Interviewer: The target is Rof, a transcriptional antiterminator from Piscirickettsiaceae: MPISCHLYDQLEVAAMRKQTVRLTFEPPHSETVFEGVITDLFSRNGEEFLKAKNGDQENLVWPLEGLVSIERLKDPK

The starting nanobody, numbered sequentially along its chain, is: QVQLAESGGGLVQAGGSLRLSCAASGRSISTFSMGWFRQAPGKERDFVAGIGSRGSTTYYADSVKGRFTITRDNYKNTLYLQMDSLKPEDTAVYYCKGGFFYTPSEDYGNVWGQGTLVTVSS

This is the structural model for those sequences.
């Protein structure tokens, strides 16, 4: 099931701005917080995902299911 | 492939208004987010306004909030920026940008227009 249109829009604009974001997910996700820069948004088999990078880690993938909030940590110039 | 073309820039007095257009071709702008950026002489390119693909939620830099309005017309495949109450510090080249979509593809996430110059005189 897709997340709200408003929350999805926030992800898109944050990705466009190349902002470092902090994402918070509902339990039962094993990790409830992710920090990084969103590099792609995509769908697979009716599910939605984001691709991101964090420090030296690239091509990290998280489902959008359960996403509760996005916090912009740093605005790129 | 997507191509973006800005227009509507020009010289205007402080307090005046301009409307910028960004005509898109190659793909429907309804399939990805869109935004406006600007670059003043000697400065980096800064975010001005953005609009999401699903809820059409709009986002503005603090410096333009309340004065600028981003809209899009999916039928005309065109993004707009209405700029009211213009100030000399709004002087810049304004760029239209397309956002990411679907699959990893440079075609979607790195599309910029050529820019249109806006000069606001005091």
């Amino acid at each position: 099931m897709p997340i709200s249109c408003h929350l999805y829009d926030q992800l898109e604009v944050a990705a466009m701005r190349k902002q470092t974001v902090r994402l918070t997910f509902e339990p039962p996700h094993s990790e409830t917080v992710f920090e990084g820069v969103i590099t792609d948004l995509f769908s697979r088999n009716g599910e939605e995902f984001l691709k991101a990078k964090n420090g030296d880690q690239e091509n990290l993938v998280w489902p959008l299911e359960g996403l509760v909030s996005i916090e912009r940590l740093k605005d790129p110039k | 492939q997507v191509q973006l073309a800005e227009s509507g820039g020009g010289l205007v007095q402080a307090g005046g208004s301009l409307r910028l257009s960004c005509a898109a071709s190659g793909r429907s702008i309804s399939t990805f987010s869109m935004g406006w950026f600007r670059q003043a002489p000697g400065k980096e390119r800064d975010f001005v306004a953005g609009i999401g693909s699903r809820g059409s939620t709009t986002y503005y830099a603090d410096s333009v909030k309340g004065r600028f309005t981003i809209t899009r017309d999916n039928y005309k495949n065109t993004l707009y920026l209405q700029m009211d109450s213009l100030k000399p510090e709004d002087t810049a080249v304004y760029y239209c940008k397309g956002g990411f979509f679907y699959t990893p593809s440079e075609d979607y996430g790195n599309v910029w227009g050529q820019g249109t110059l806006v000069t606001v005189s005091s």

Designer: All structures and binding outcomes here come from computation, not measurement.

Interviewer: True or false: S33N is predicted to outperform the starting design.

Designer: False, it is predicted to underperform badly. Ser33 in CDR1 rests against the target's Glu12, and with asparagine no reliable complex emerges. The longer polar side chain may fit poorly there.

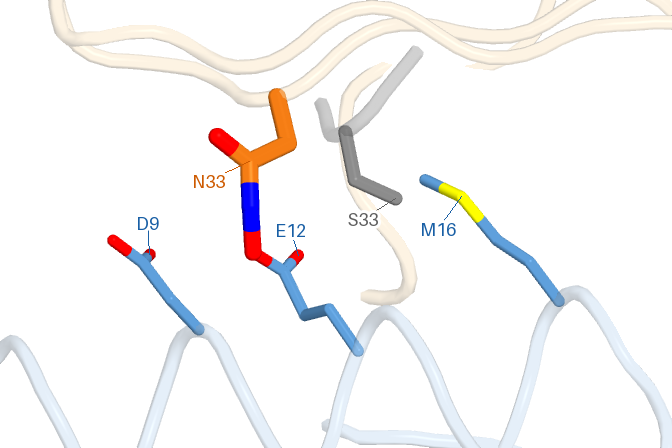
S33N near target Asp9, Glu12 and Met16, with the old side chain gray, the new orange and target residues blue. Each close-up shows one of several predicted models, with close polar atoms joined by dashes; a bond that most other predictions lack is treated as absent in the text.

Interviewer: Judge G52F, G55I, F100L and F101M together: does predicted binding drop?

Designer: Yes, sharply, with no dependable pose. Both CDR2 glycines lie by the target's Asp9, where bulk may crowd the backbone. In CDR3, Phe100 touches target Ala15 and Phe101 grazes the surface. No single change can be blamed.

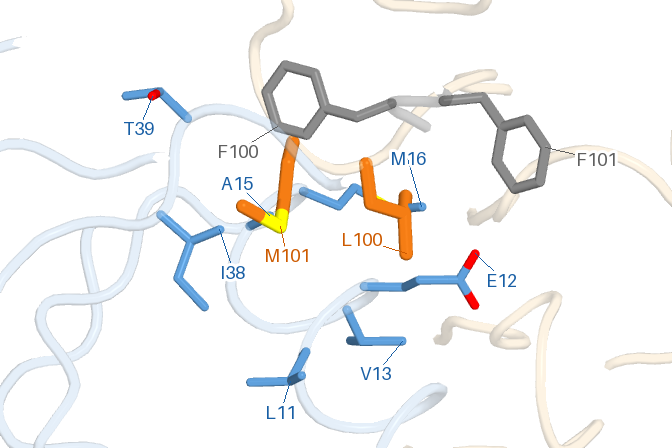
F101M and F100L overlaid on the earlier pose, near target Glu12, Ala15 and Met16.

Interviewer: True or false: with R54W and S56K, the nanobody is no longer expected to bind as well.

Designer: True, expected binding is far weaker and the pose uncertain. Arg54 in CDR2 lies against the target's Cys5 and Tyr8 and forms a salt bridge with its Glu48, which tryptophan cannot make. Ser56 bonds to target Asp9 through its backbone, and lysine's effect there is unclear.

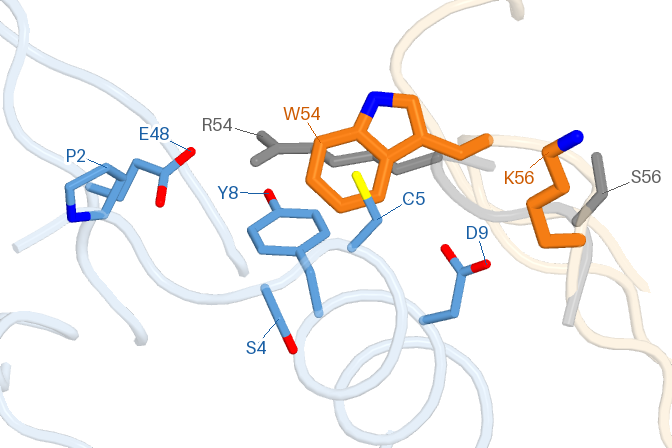
R54W and S56K near target Cys5, Tyr8, Asp9 and Glu48.

Interviewer: What would you expect from R54W, G55L, T57K and T103N?

Designer: Expect much weaker binding, with no convincing pose. Three changes hit the CDR2 stretch holding the target's Asp9, removing Arg54's charge and Thr57's hydrogen-bonding hydroxyl. Thr103 in CDR3 only brushes target Asp40, so I suspect CDR2.

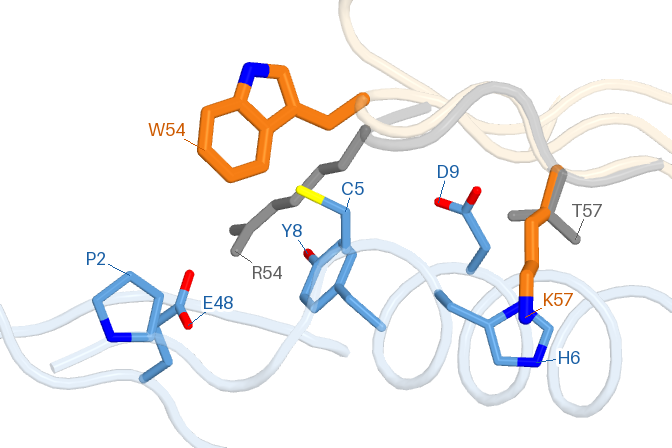
R54W and T57K overlaid on the earlier pose, near target Cys5, Asp9 and Glu48.

Interviewer: True or false: G55F, Y59K, F101N and Y102F together would beat the starting design in the predictions.

Designer: False, they fall far short and yield no reliable pose. Tyr59 in CDR2 covers the target's Asp9, Gln10 and Val13 and hydrogen-bonds to that glutamine's backbone. Lysine probably cannot replace that broad ring, though the other changes may contribute.

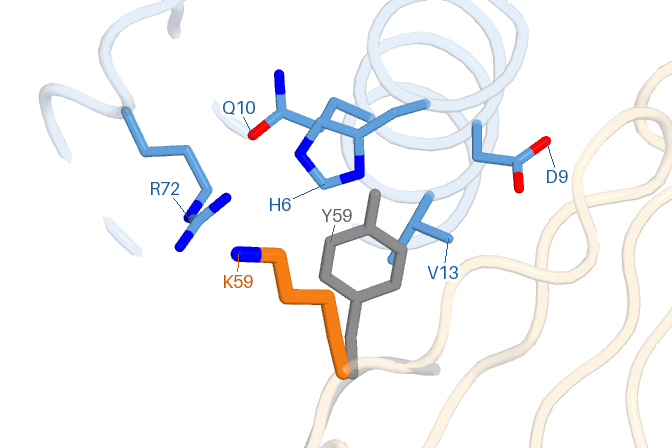
Y59K overlaid on the earlier pose, near target Asp9, Gln10 and Val13.

Interviewer: Judge T57S: does predicted binding drop?

Designer: No, it climbs. Serine keeps threonine's contacts with the target's Asp9 and adds a hydrogen bond to its His6, although binder Lys97 slips off target Met16. Shedding the methyl may free the hydroxyl to reach both partners. This becomes the best design so far.

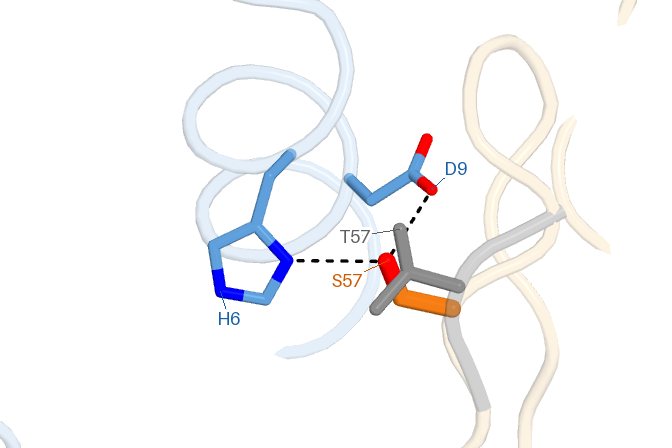
T57S beside target His6 and Asp9.

Interviewer: True or false: adding S53H and Y102F leaves predicted binding weaker.

Designer: True, much weaker, with no trustworthy pose. Ser53 in CDR2 bonds through its backbone to the target's Asp9 and Glu12, and through its hydroxyl to the latter. Histidine may be too large there. Tyr102 now only skims target Asp40, making it the lesser suspect.

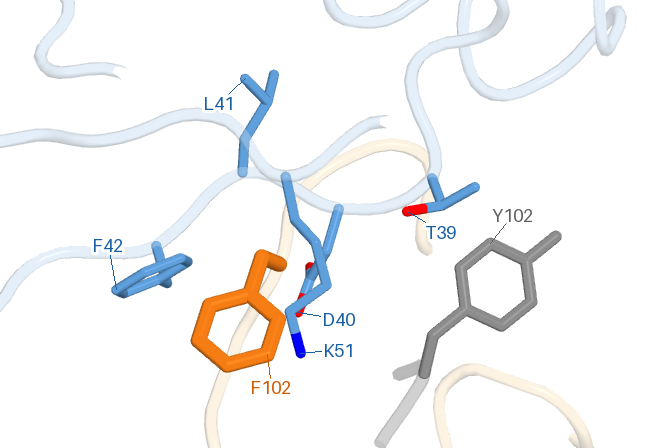
Y102F overlaid on the earlier pose, near target Asp40 and Leu41.

Interviewer: What would you expect from G55A with Y102G?

Designer: Expect stronger binding, probably. Ala55 keeps the backbone bond to the target's Asp9 and adds a nonpolar contact with its Cys5. Gly102 restores a backbone-to-backbone bond with target Leu41 that the starting design has. Either could explain the gain, and both carry forward.

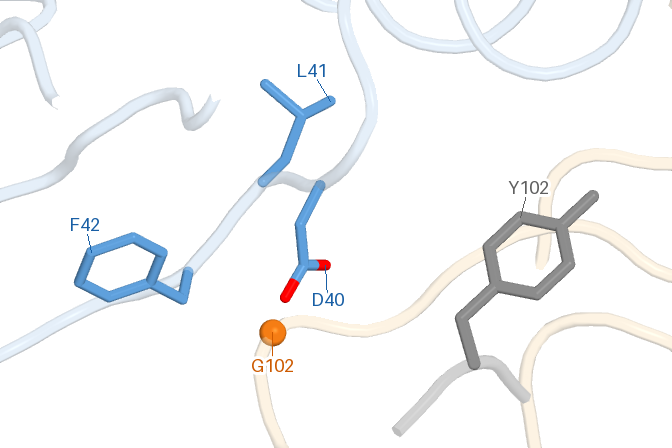
Y102G near target Asp40 and Leu41, with the old binder overlaid on the new pose.

Interviewer: True or false: S33W, R54N, K97M and G102I would outperform the best design so far.

Designer: False, predicted binding is far poorer and no pose is convincing. Asn54 cannot form the salt bridge, and Trp33 may crowd the target's Glu12. The CDR3 changes also alter residues touching target Met16 and Leu41, so the cause stays open.

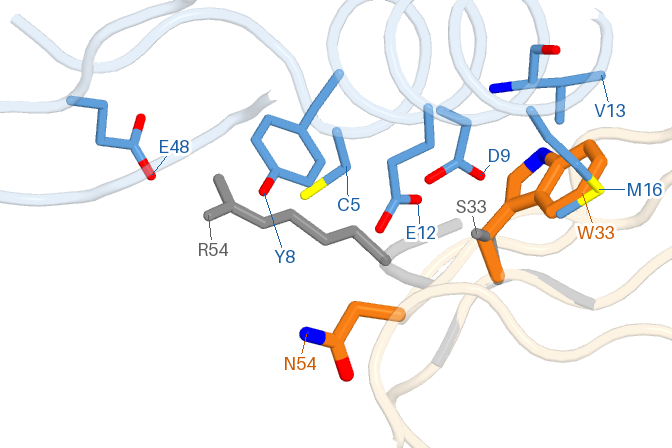
R54N and S33W overlaid on the earlier pose, near target Asp9, Glu12 and Glu48.

Interviewer: Judge Y59L: does modelled binding drop?

Designer: Yes, steeply. Leucine touches the target's Val13 and Arg72 but gives up tyrosine's packing on its Asp9 and Gln10, and the hydrogen bond. Binder Ser57 also loses a bond to that aspartate, and framework Phe47 leaves the valine. Hydrophobicity alone seems insufficient here.

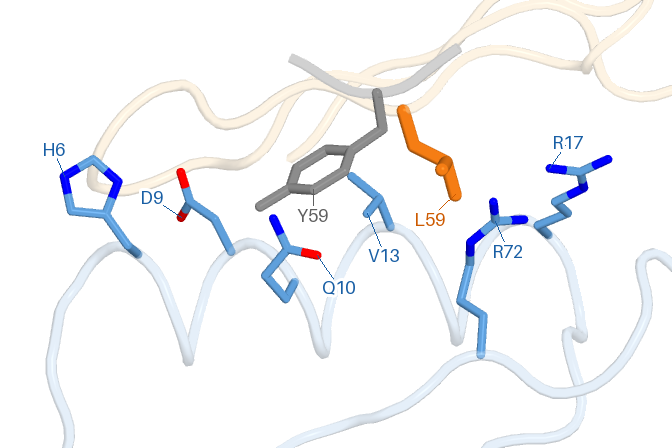
Y59L near target Asp9, Gln10, Val13 and Arg72.

Interviewer: True or false: with S33N and G52V, the nanobody is no longer predicted to bind as well.

Designer: True, it does far worse, without a reliable pose. Gly52 lies just off the target's Asp9, Glu12 and Val13, perhaps too close for a branched side chain. But S33N is damaging alone, so valine's share is unknown.

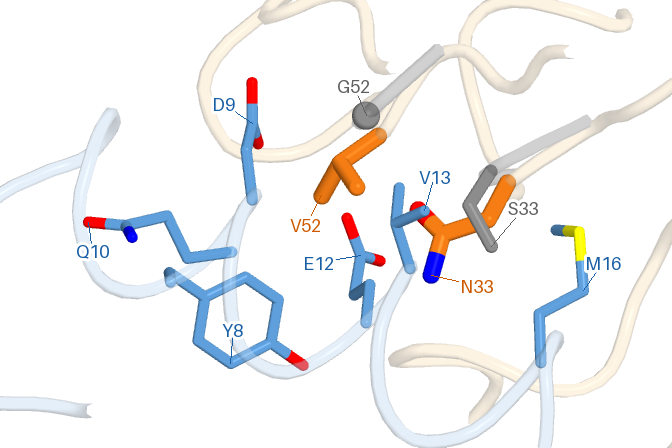
G52V and S33N overlaid on the earlier pose, near target Asp9, Glu12 and Val13.

Interviewer: What would you expect from R54W with Y59G?

Designer: Expect far weaker binding, in a shifted pose. Trp54 still touches the target's Cys5 and Asp9 but loses its Tyr8 and the Glu48 salt bridge. Gly59 surrenders nearly all of tyrosine's contacts. New bonds from binder Ser56 to target His6 apparently cannot compensate.

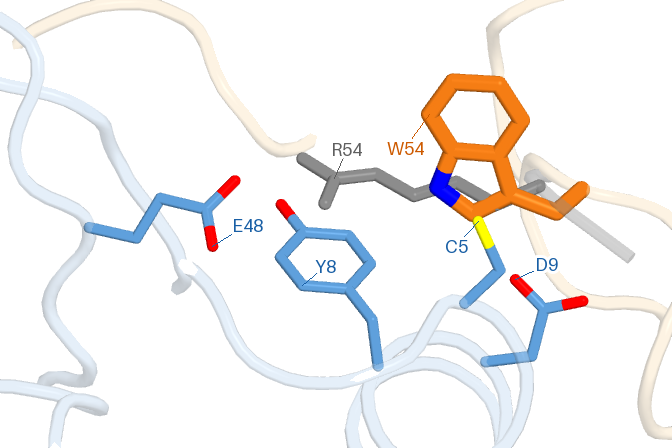
R54W near target Cys5, Tyr8, Asp9 and Glu48.

Interviewer: True or false: S53A, R54K, A55N and G102K are predicted to beat the best design so far.

Designer: False, they trail it badly, with no dependable pose. Ala53 lacks the hydroxyl that bonds to the target's Glu12, and Asn55 puts a polar group by its Cys5. Lys54 keeps the charge with less reach. Any of these, or Lys102, could be responsible.

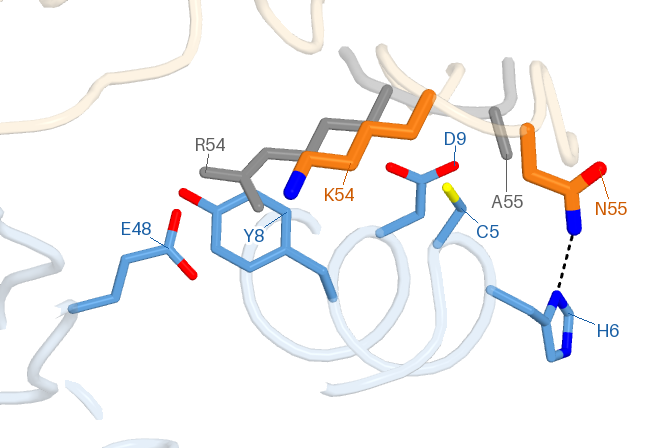
R54K and A55N near target Cys5, Asp9 and Glu48.

Interviewer: Judge G50L with F100L: does predicted binding drop?

Designer: No, it holds steady. Leu50 in CDR2 gains packing on the target's Val13, Met16 and Arg17, while framework Phe37 and Phe47 lose contacts with that patch, so the effects may cancel. Position 100 has no lasting contact either way. Neither change is kept.

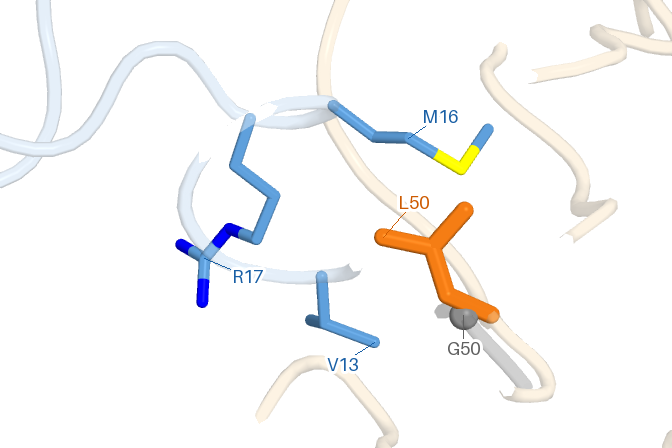
G50L near target Val13, Met16 and Arg17.

Interviewer: True or false: F100V alone weakens predicted binding.

Designer: False, it is predicted to bind about as well. Neither side chain stays against the target, which probably explains the tie. Phe100 remains.

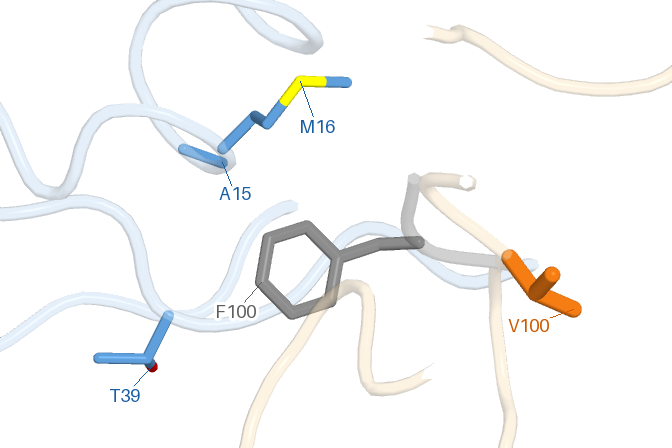
F100V near target Ala15, Met16 and Thr39.

Interviewer: What would you expect from G52A, S56Q, S57A and Y59N?

Designer: Expect weaker binding, likely. Ala52 fits against the target's Asp9 and Glu12, and Gln56 keeps its backbone bond. But Ala57 loses its side-chain bonds to target His6 and Asp9, and Asn59 abandons target Asp9 and Gln10 while bonding to Arg17. The losses seem to outweigh the gains.

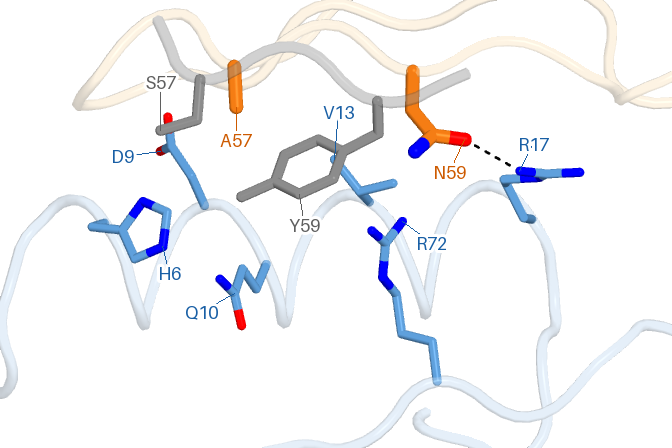
Y59N and S57A near target His6, Asp9, Gln10 and Arg17.

Interviewer: True or false: R54H with S57H would outperform the best design so far.

Designer: False, it is predicted to underperform. Both histidines preserve the packing and the backbone bonds to the target's Asp9. Gone are the salt bridge to its Glu48 and serine's bonds to its His6 and Asp9, suggesting these polar links matter.

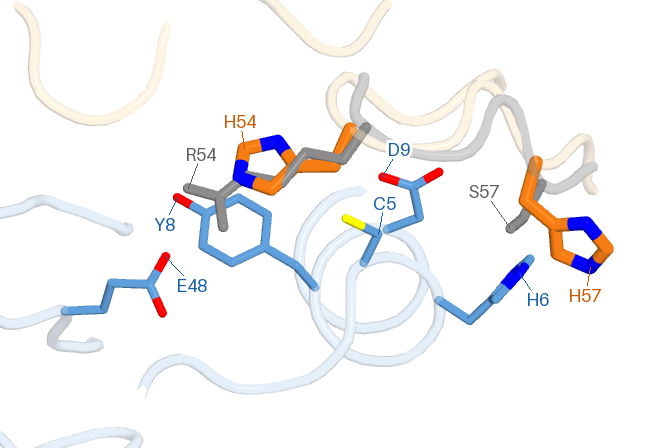
R54H and S57H near target His6, Asp9 and Glu48.

Interviewer: Judge G52W: does computed binding drop?

Designer: Yes, drastically, and no credible pose remains. The gap by the target's Asp9, Glu12 and Val13 accommodates alanine but apparently not tryptophan. Glycine's faint contacts there probably conceal a tight space.

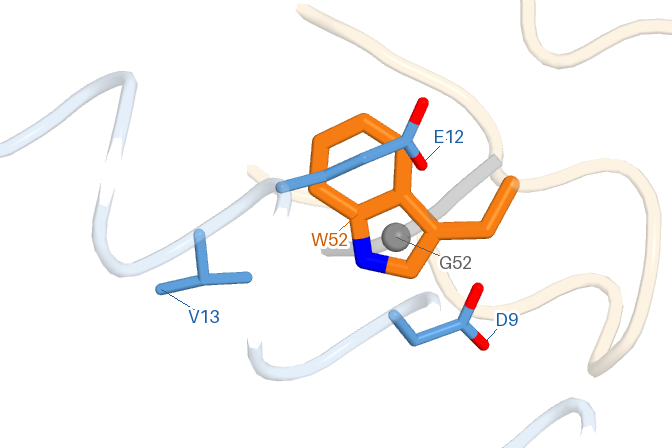
G52W near target Asp9, Glu12 and Val13.

Interviewer: True or false: with S33P, S53T, S56G and G99F, predicted binding falls behind the best design so far.

Designer: False, it is predicted to bind better. Compact Pro33 still touches the target's Glu12, and Thr53 keeps serine's bonds while adding packing on that glutamate. Gly56 retains the backbone bond to target Asp9. In CDR3, Phe99 covers target Ala15 and Met16, where glycine hardly reaches, and Lys97 gains a bond to that methionine's backbone. Binder Phe37 and Gly102 lose contacts with target Met16 and Leu41, respectively. All four changes stay, and none can be credited alone.

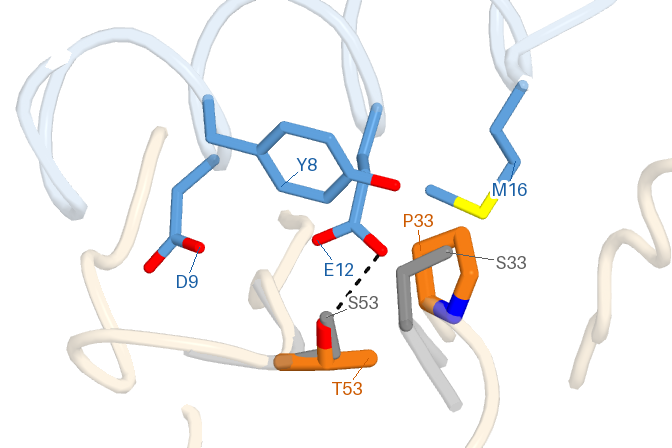
S53T and S33P near target Asp9, Glu12 and Met16.

Interviewer: Which design comes out best overall?

Designer: That one, with a confidently modelled interface and far better predicted binding than the start. It carries S33P, S53T, G55A, S56G, T57S, G99F and Y102G: QVQLAESGGGLVQAGGSLRLSCAASGRSISTFPMGWFRQAPGKERDFVAGIGTRAGSTYYADSVKGRFTITRDNYKNTLYLQMDSLKPEDTAVYYCKGFFFGTPSEDYGNVWGQGTLVTVSS

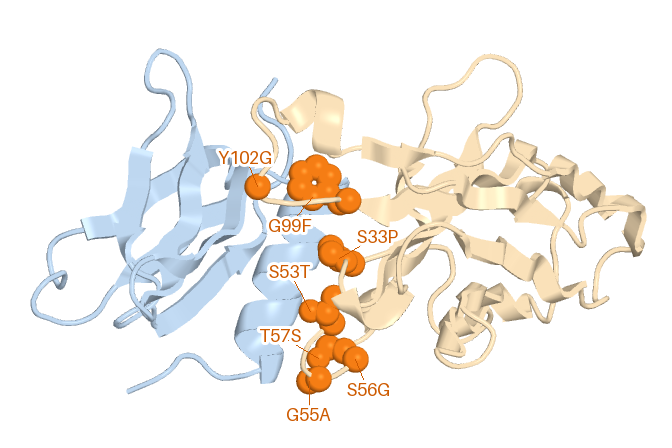
The final complex, with the target pale blue, the binder pale orange and changed side chains as orange spheres.

Interviewer: What does this target want from a binder?

Designer: The predictions favor a CDR2 whose backbone, from 53 to 57, cradles the target's Asp9. They favor small hydroxyl side chains at binder positions 53 and 57, for target Glu12 and His6 respectively. Arginine suits 54, reaching target Glu48, and tyrosine suits 59, spanning target Asp9, Gln10 and Val13.

Nonpolar contacts complete the modelled interface: binder Ala55 on target Cys5, Phe47 on target Val13, and Phe99 on target Ala15 and Met16. Glycine at 102 accompanies backbone bonding to the target's strand at Asp40 and Leu41, while position 100 is tolerant.

Avoid bulk at 52 and asparagine at 33, and keep Tyr59. Large residues at 33, 53 and 55 and replacements for Arg54 also look unfavorable, though that evidence comes only from combined changes.